# Binding the strands and loops of a DUF5666 protein

A phenylalanine lay on a strand of the target, a bacterial DUF5666 domain-containing protein, offering an aromatic ring among aliphatic and charged neighbours. Variants of an 84-residue, three-helix minibinder were compared at this site. All structures and changes in binding were predicted by computation, and none was checked by measurement.

Target sequence: MRILINCLTLLGLITHVMNADAHHSFAAEFSYELFGTKEGEVVEVHYVNPHTRVFIAVTNENGEKEIWDAQTHAVTTLLRAGWRRDTLKVGERITLQGNLGLENSRKLWIRTMTLENGTVITPDS

Starting binder: QDELPEFDEDLSDEDLEEFKRLMLDLVNAAIAEERGAPAEEVDAAAERLRAYHERMRREHPGIPDYNFTDAQLAVAYARQVARQ

The predicted pose of the binder on its target:
Amino acid sequence: MRILINCLTLLGLITHVMNADAHHSFAAEFSYELFGTKEGEVVEVHYVNPHTRVFIAVTNENGEKEIWDAQTHAVTTLLRAGWRRDTLKVGERITLQGNLGLENSRKLWIRTMTLENGTVITPDS
Amino acid sequence: QDELPEFDEDLSDEDLEEFKRLMLDLVNAAIAEERGAPAEEVDAAAERLRAYHERMRREHPGIPDYNFTDAQLAVAYARQVARQ
Repeated sequence: MRILINCLTLLGLITHVMNADAHHSFAAEFSYELFGTKEGEVVEVHYVNPHTRVFIAVTNENGEKEIWDAQTHAVTTLLRAGWRRDTLKVGERITLQGNLGLENSRKLWIRTMTLENGTVITPDS
Repeated sequence: QDELPEFDEDLSDEDLEEFKRLMLDLVNAAIAEERGAPAEEVDAAAERLRAYHERMRREHPGIPDYNFTDAQLAVAYARQVARQ
């Protein structure tokens, strides 16, 4: 019975096609399969179109600091999610969850951002 | 295709990688300072970051100034990070 295999293949293709514009850029930089959590201090925020970026200093498993490049949507999308220009502050310790960059590139596509005060922002919603 | 004009620009991958390197150098200089190294390495890393941000403002006038961390603020936060 091969109906289940065909449904999974079709679902994967549909998902890929439905996100083609974002996934052309997204798939070049990010994994659909690798999801992770990174915690660190904000060192700079590029609150800009077409993608806002948050740079955080993360301590890796070797105890060394790395600068992670966390990417999200355009400013207008972020405003709808309650993320304004001053929502993040340099020096603030935050937690990011999302799709990891390909090839250990220290990149993350933000699915969830938890601020130091515990506020949770989900840019996609 | 009636998109609003872009008033901001995203930096190139090369510019972003340069920023990450400069910021990491500053953080590592602050860690070394916490362990007894001279503060002059922090000052030098901060000056390179300042020069980078000045160049970015000049080359990308559509990016608002608040996107670029003041170098002395960056030093203060690198030192805060180093103490953790």

Every substitution was made in the binder and judged against the baseline, the best design up to that point.

## Trial 1

With phenylalanine in place of Lys20, the complex showed greatly impaired predicted binding. On helix 1, the lysine had lain against target Phe55 and Ile67 and formed a salt bridge with target Asp69. A ring cannot supply that charge, although the variant could not be placed reliably enough to read its contacts.

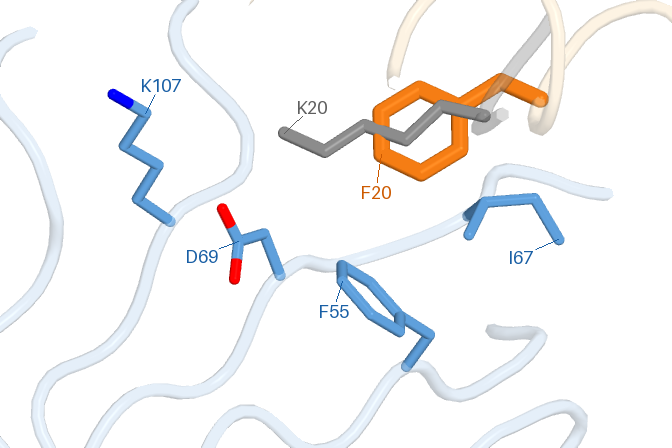
Phenylalanine (orange) in place of Lys20 (gray), with target Phe55, Ile67 and Asp69 (blue). Throughout, dashed lines are the polar contacts of just the one model drawn; only those that persist from model to model count as bonds in the text.

## Trial 2

With serine in place of Asp13, modelled affinity seemed about the same, and the baseline stood. Helix 1 shed a negative charge near target Glu29, but binder Lys20 lost its salt bridge and binder Thr69 its contact with target Val90, perhaps cancelling any benefit.

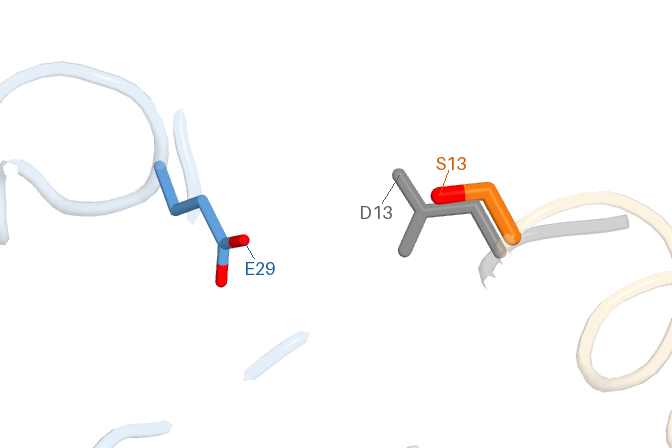
Serine in place of Asp13, with target Glu29.

## Trial 3

For isoleucine in place of Gln80, predicted affinity was severely compromised. This helix 3 glutamine had only grazed target Gly91, and the variant had no dependable bound arrangement, so the contacts left the loss unexplained.

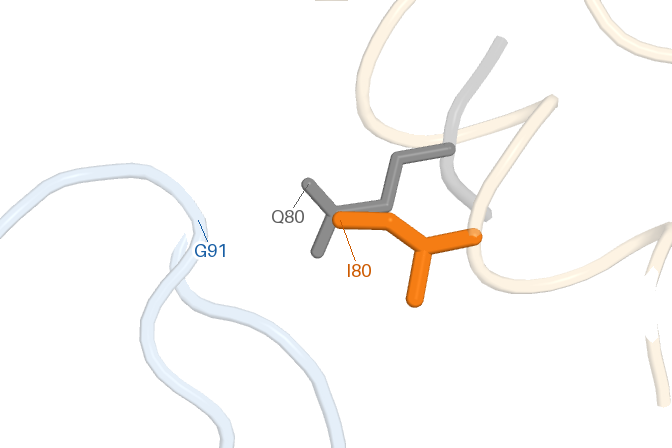
Isoleucine in place of Gln80, overlaid on the baseline pose, with target Gly91.

## Trial 4

When glutamate was introduced in place of Asp10, computed binding improved greatly, and the variant became the baseline. This loop position kept its salt bridge to target Arg53 and now also rested against target Pro50. The extra methylene may have let the acid pair with less strain.

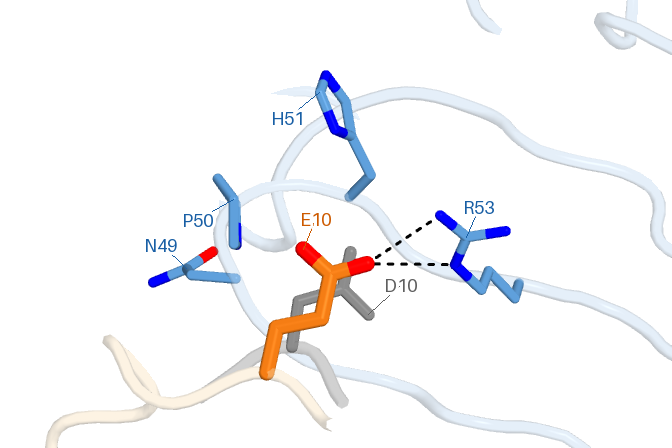
Glutamate in place of Asp10, with target Pro50 and Arg53.

## Trial 5

The variant with methionine in place of Leu16 and valine in place of Phe68 was expected to bind far more weakly. On helix 1, methionine extended the contact from target Arg53 to His46 and Phe55, while loop position 68 still only brushed target Glu44. However, the binder shifted, and its Asn67 and Thr69 lost hydrogen bonds to target Tyr47, Val43 and Glu44. That probably outweighed the added packing, though neither substitution could be blamed alone.

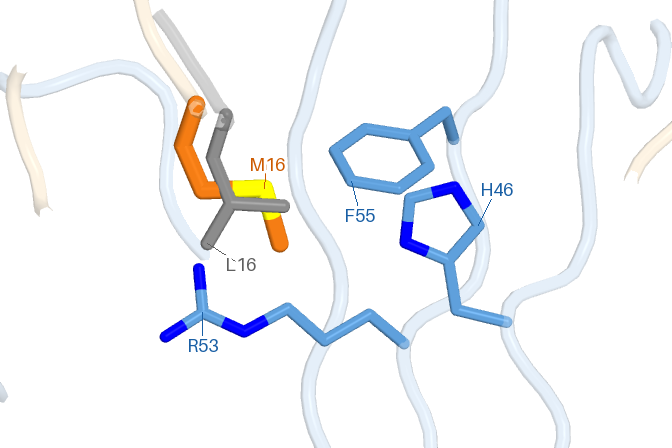
Methionine in place of Leu16, with target His46, Arg53 and Phe55.

## Trial 6

Taken together, glutamate in place of Asp13 and glutamate in place of Tyr66 were predicted to tighten binding, and both entered the baseline. Position 13, by then without a stable contact, gained a salt bridge to target Lys107. Loop position 66 gave up packing against target Tyr47 and Arg85, while binder Asn67 gained a hydrogen bond to that arginine. Either new polar link might have helped.

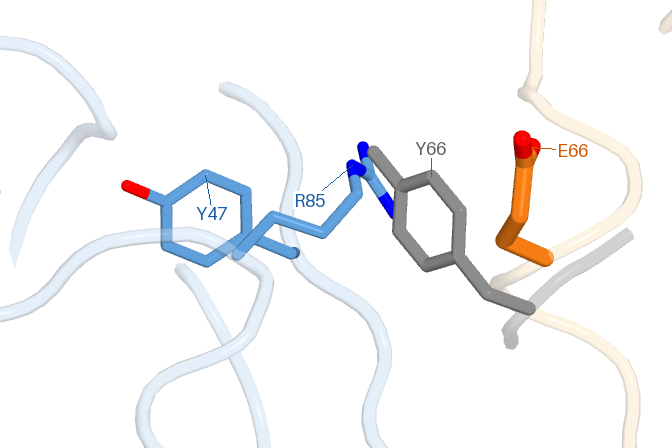
Glutamate in place of Tyr66, with target Tyr47 and Arg85.

## Trial 7

With methionine in place of Lys20, the modelled complex showed impaired binding. Methionine preserved the packing against target Phe55 and Ile67 but lost target Asp69, suggesting that lysine's charged tip mattered in addition to its hydrocarbon stem.

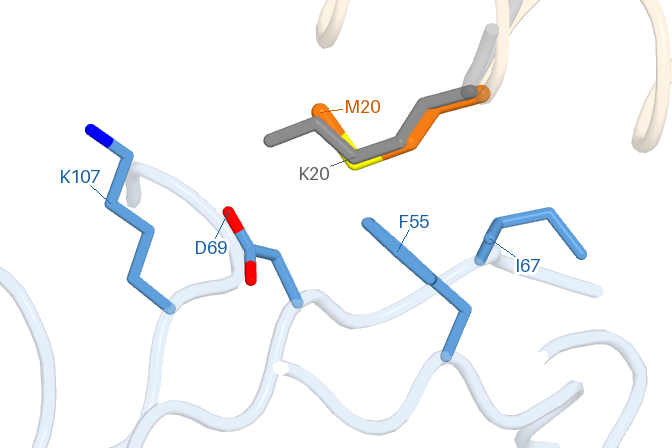
Methionine in place of Lys20, with target Phe55, Ile67 and Asp69.

## Trial 8

With tyrosine in place of Asn67, computed affinity was far lower than the baseline's. The loop asparagine had hydrogen-bonded to target Arg85 and the backbone of target Tyr47. Tyrosine kept contact with target His46 and added Val48, apparently a poor exchange for the small amide's bonds.

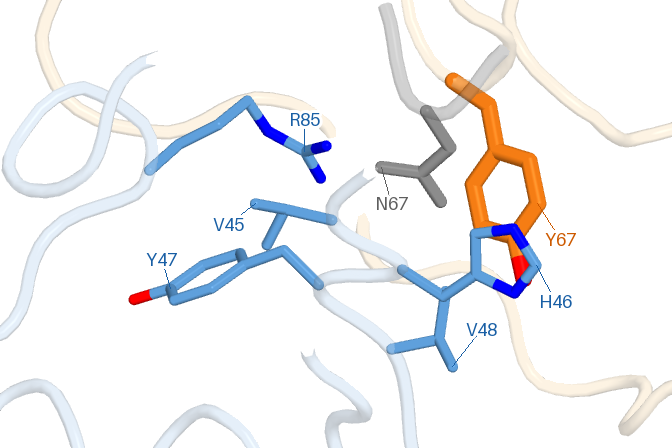
Tyrosine in place of Asn67, with target His46, Tyr47, Val48 and Arg85.

## Trial 9

For methionine in place of Gln84, predicted affinity was compromised. The binder's last residue had lightly touched target Glu41 and Arg93, and methionine also skimmed target Lys65. These charged surroundings may prefer an amide, but such faint contacts explained little.

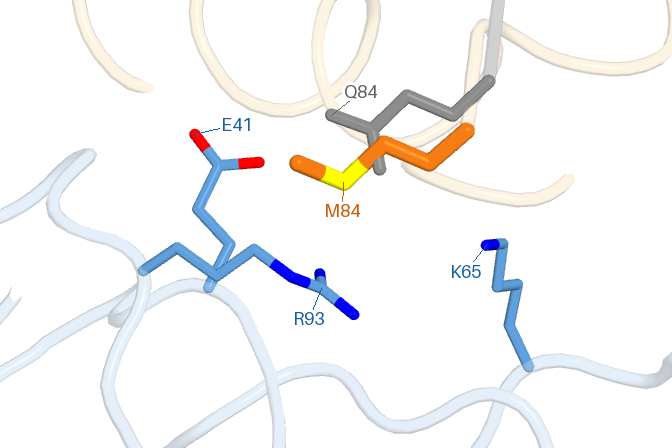
Methionine in place of Gln84, with target Glu41, Lys65 and Arg93.

## Trial 10

When isoleucine was put in place of Leu16 and tyrosine in place of Asn67, modelled binding declined sharply. Isoleucine added contact with target Phe55, but position 67 again lost its hydrogen bonds. Target Asp69 also lost its bridge to binder Lys20 and lay near the like charge of binder Glu13. Tyrosine alone had already sufficed for a large decline.

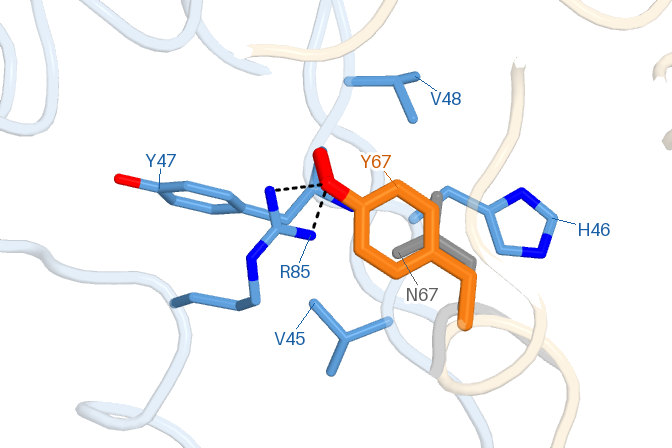
Tyrosine in place of Asn67, with target His46, Tyr47, Val48 and Arg85.

## Trial 11

The variant with isoleucine in place of Thr69 was expected to bind much more weakly. This loop residue kept its backbone hydrogen bond to target Glu44 but lost its side-chain bonds to Glu44 and the backbone of target Val43. New packing against target Val90 and a bridge from binder Glu66 to target Arg85 did not compensate. Both side chains are beta-branched, so the hydroxyl was the likely difference.

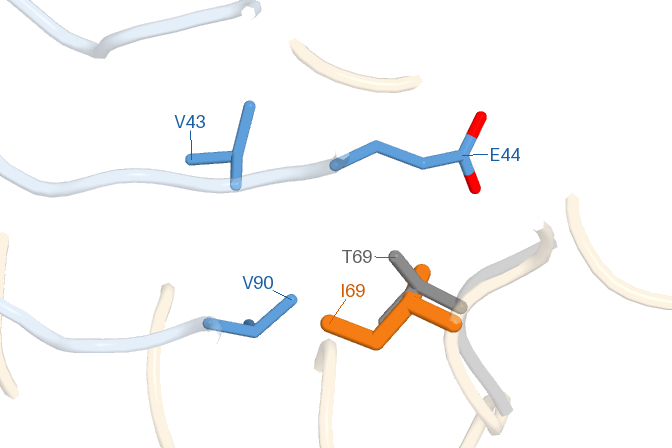
Isoleucine in place of Thr69, with target Val43, Glu44 and Val90.

## Trial 12

Taken alone, aspartate in place of Glu66 gave about the same predicted affinity and was not kept. A glancing contact with target Arg85 became a salt bridge, whose attraction may have been offset by the cost of displacing water.

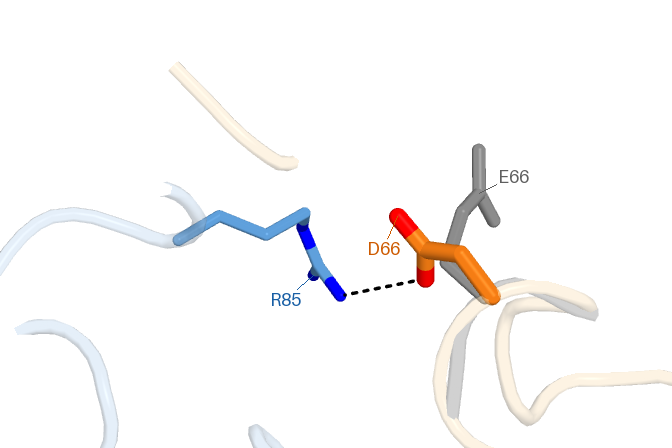
Aspartate in place of Glu66, with target Arg85.

## Trial 13

With serine in place of Asp8 and asparagine in place of Gln80, the complex showed essentially unchanged computed binding, and neither was retained. The loop serine brushed target Asn49 and Pro50, while position 80 lost faint contacts with target Glu41 and Gly91. Binder Glu9 met target Val48 and binder Glu10 hydrogen-bonded to target His51, without net benefit.

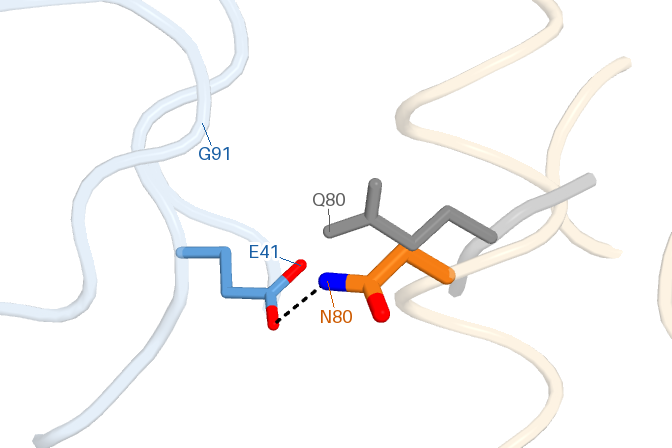
Asparagine in place of Gln80, with target Glu41 and Gly91.

## Trial 14

With leucine in place of Pro5 and valine in place of Asn67, predicted affinity was lower. Loop position 5 made no lasting target contact in either form. Valine still lay against target His46 but lacked the bonds to target Tyr47 and Arg85, the likelier cause, though it was not tested separately.

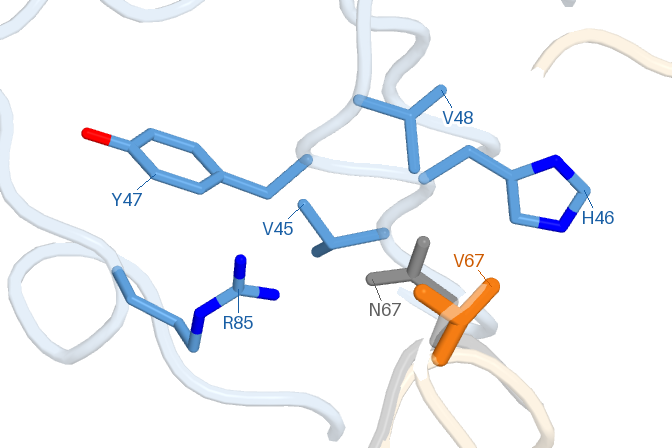
Valine in place of Asn67, with target His46, Tyr47 and Arg85.

## Trial 15

For valine in place of Tyr77, modelled affinity was improved, and this became the baseline. The helix 3 position lost a hydrogen bond to the backbone of target Val90 but still covered Val90 and Gly91, and binder Phe19 gained contact with target Val43. The smaller side chain may have let the helices settle more snugly.

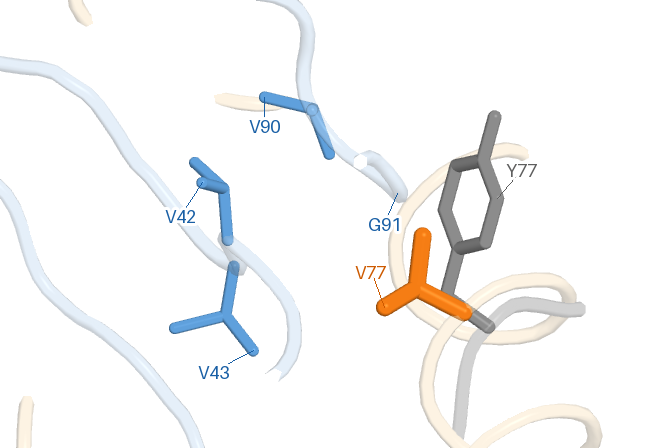
Valine in place of Tyr77, with target Val43, Val90 and Gly91.

## Trial 16

When methionine was introduced in place of Leu73, predicted binding held roughly steady, and leucine stayed. Both reached from helix 3 to target Val90, which seemed to accept either nonpolar partner.

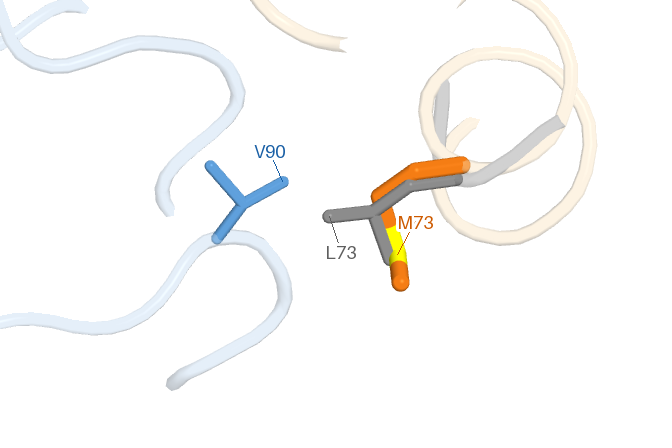
Methionine in place of Leu73, with target Val90.

## Trial 17

The variant with serine in place of Glu10 was expected to bind about as tightly, so glutamate remained. Serine lost the bridge to target Arg53 and only skimmed target Asn49, Pro50 and His51. The gain in trial 4 may therefore have come from removing aspartate, or later substitutions may have made glutamate's contacts dispensable.

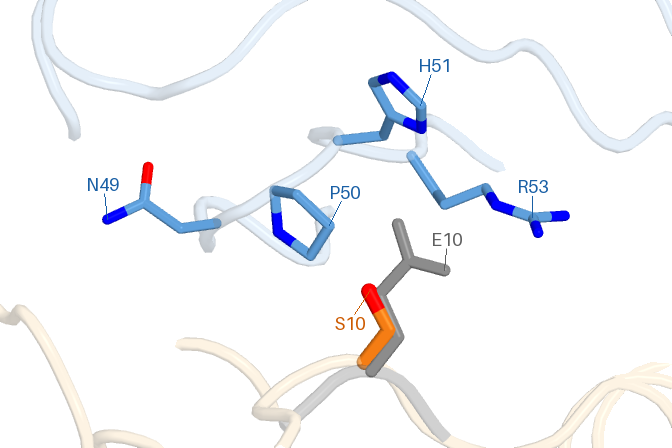
Serine in place of Glu10, with target Asn49, Pro50, His51 and Arg53.

## Trial 18

Taken together, leucine in place of Asp8 and glutamine in place of Glu66 were predicted to weaken binding greatly. Binder Asp8 had grazed target Asn49 and Pro50, and binder Glu66 had leaned on target Arg85. Removing both loop charges may have mattered, but without a trustworthy model of the complex the cause stayed open.

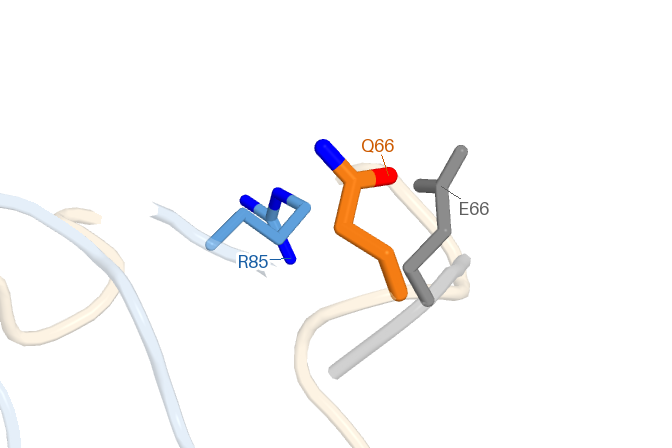
Glutamine in place of Glu66, overlaid on the baseline pose, with target Arg85.

## Trial 19

With arginine in place of Lys20 and leucine in place of Met23, the complex showed severely impaired predicted binding. Arginine kept lysine's packing and its bridge to target Asp69 but brought positive charge near target Arg53 and Lys107. Leucine, also on helix 1, retained contact with target Val43 and Ile67, while binder Phe19 lost its hold on Val43. Repulsion, altered packing or both could have been responsible.

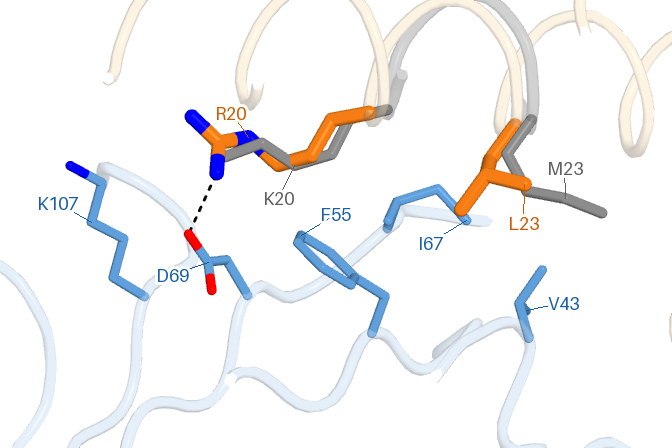
Arginine in place of Lys20 and leucine in place of Met23, with target Val43, Ile67, Asp69 and Lys107.

## What the target wanted

The best design came from trial 15 and carried Glu10, Glu13, Glu66 and Val77. It had a confidently modelled interface and was predicted to bind far better than the start.

Final binder: QDELPEFDEELSEEDLEEFKRLMLDLVNAAIAEERGAPAEEVDAAAERLRAYHERMRREHPGIPDENFTDAQLAVAVARQVARQ

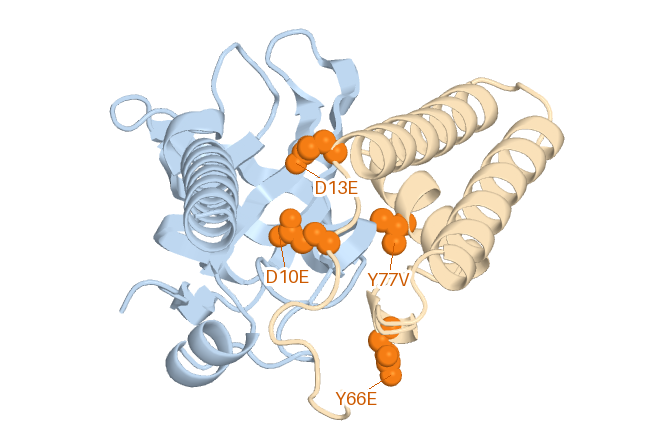
The final complex, with the target pale blue, the binder pale orange and side chains differing from the start as orange spheres.

The predictions favored small polar side chains in the loop before helix 3: binder Asn67 bonding to target Tyr47 and Arg85, and binder Thr69 to target Val43 and Glu44. On helix 1 they favored Lys20, which crossed target Phe55 and Ile67 to reach Asp69, flanked by nonpolar packing from binder Phe19, Met23 and Leu24. Against target Val90, valine was preferred to tyrosine at binder position 77, and leucine or methionine served at 73.

Near target Arg53 and Lys107, the favored design carried glutamates at 10 and 13, although serine was tolerated at 10 and Glu13 was never tested alone. The predictions argued against hydrophobic or aromatic replacements at binder positions 20, 67, 69, 80 and 84 and, less certainly, against crowding those two basic target residues with positive charge. Added packing repeatedly failed to make up for lost hydrogen bonds at 67 and 69.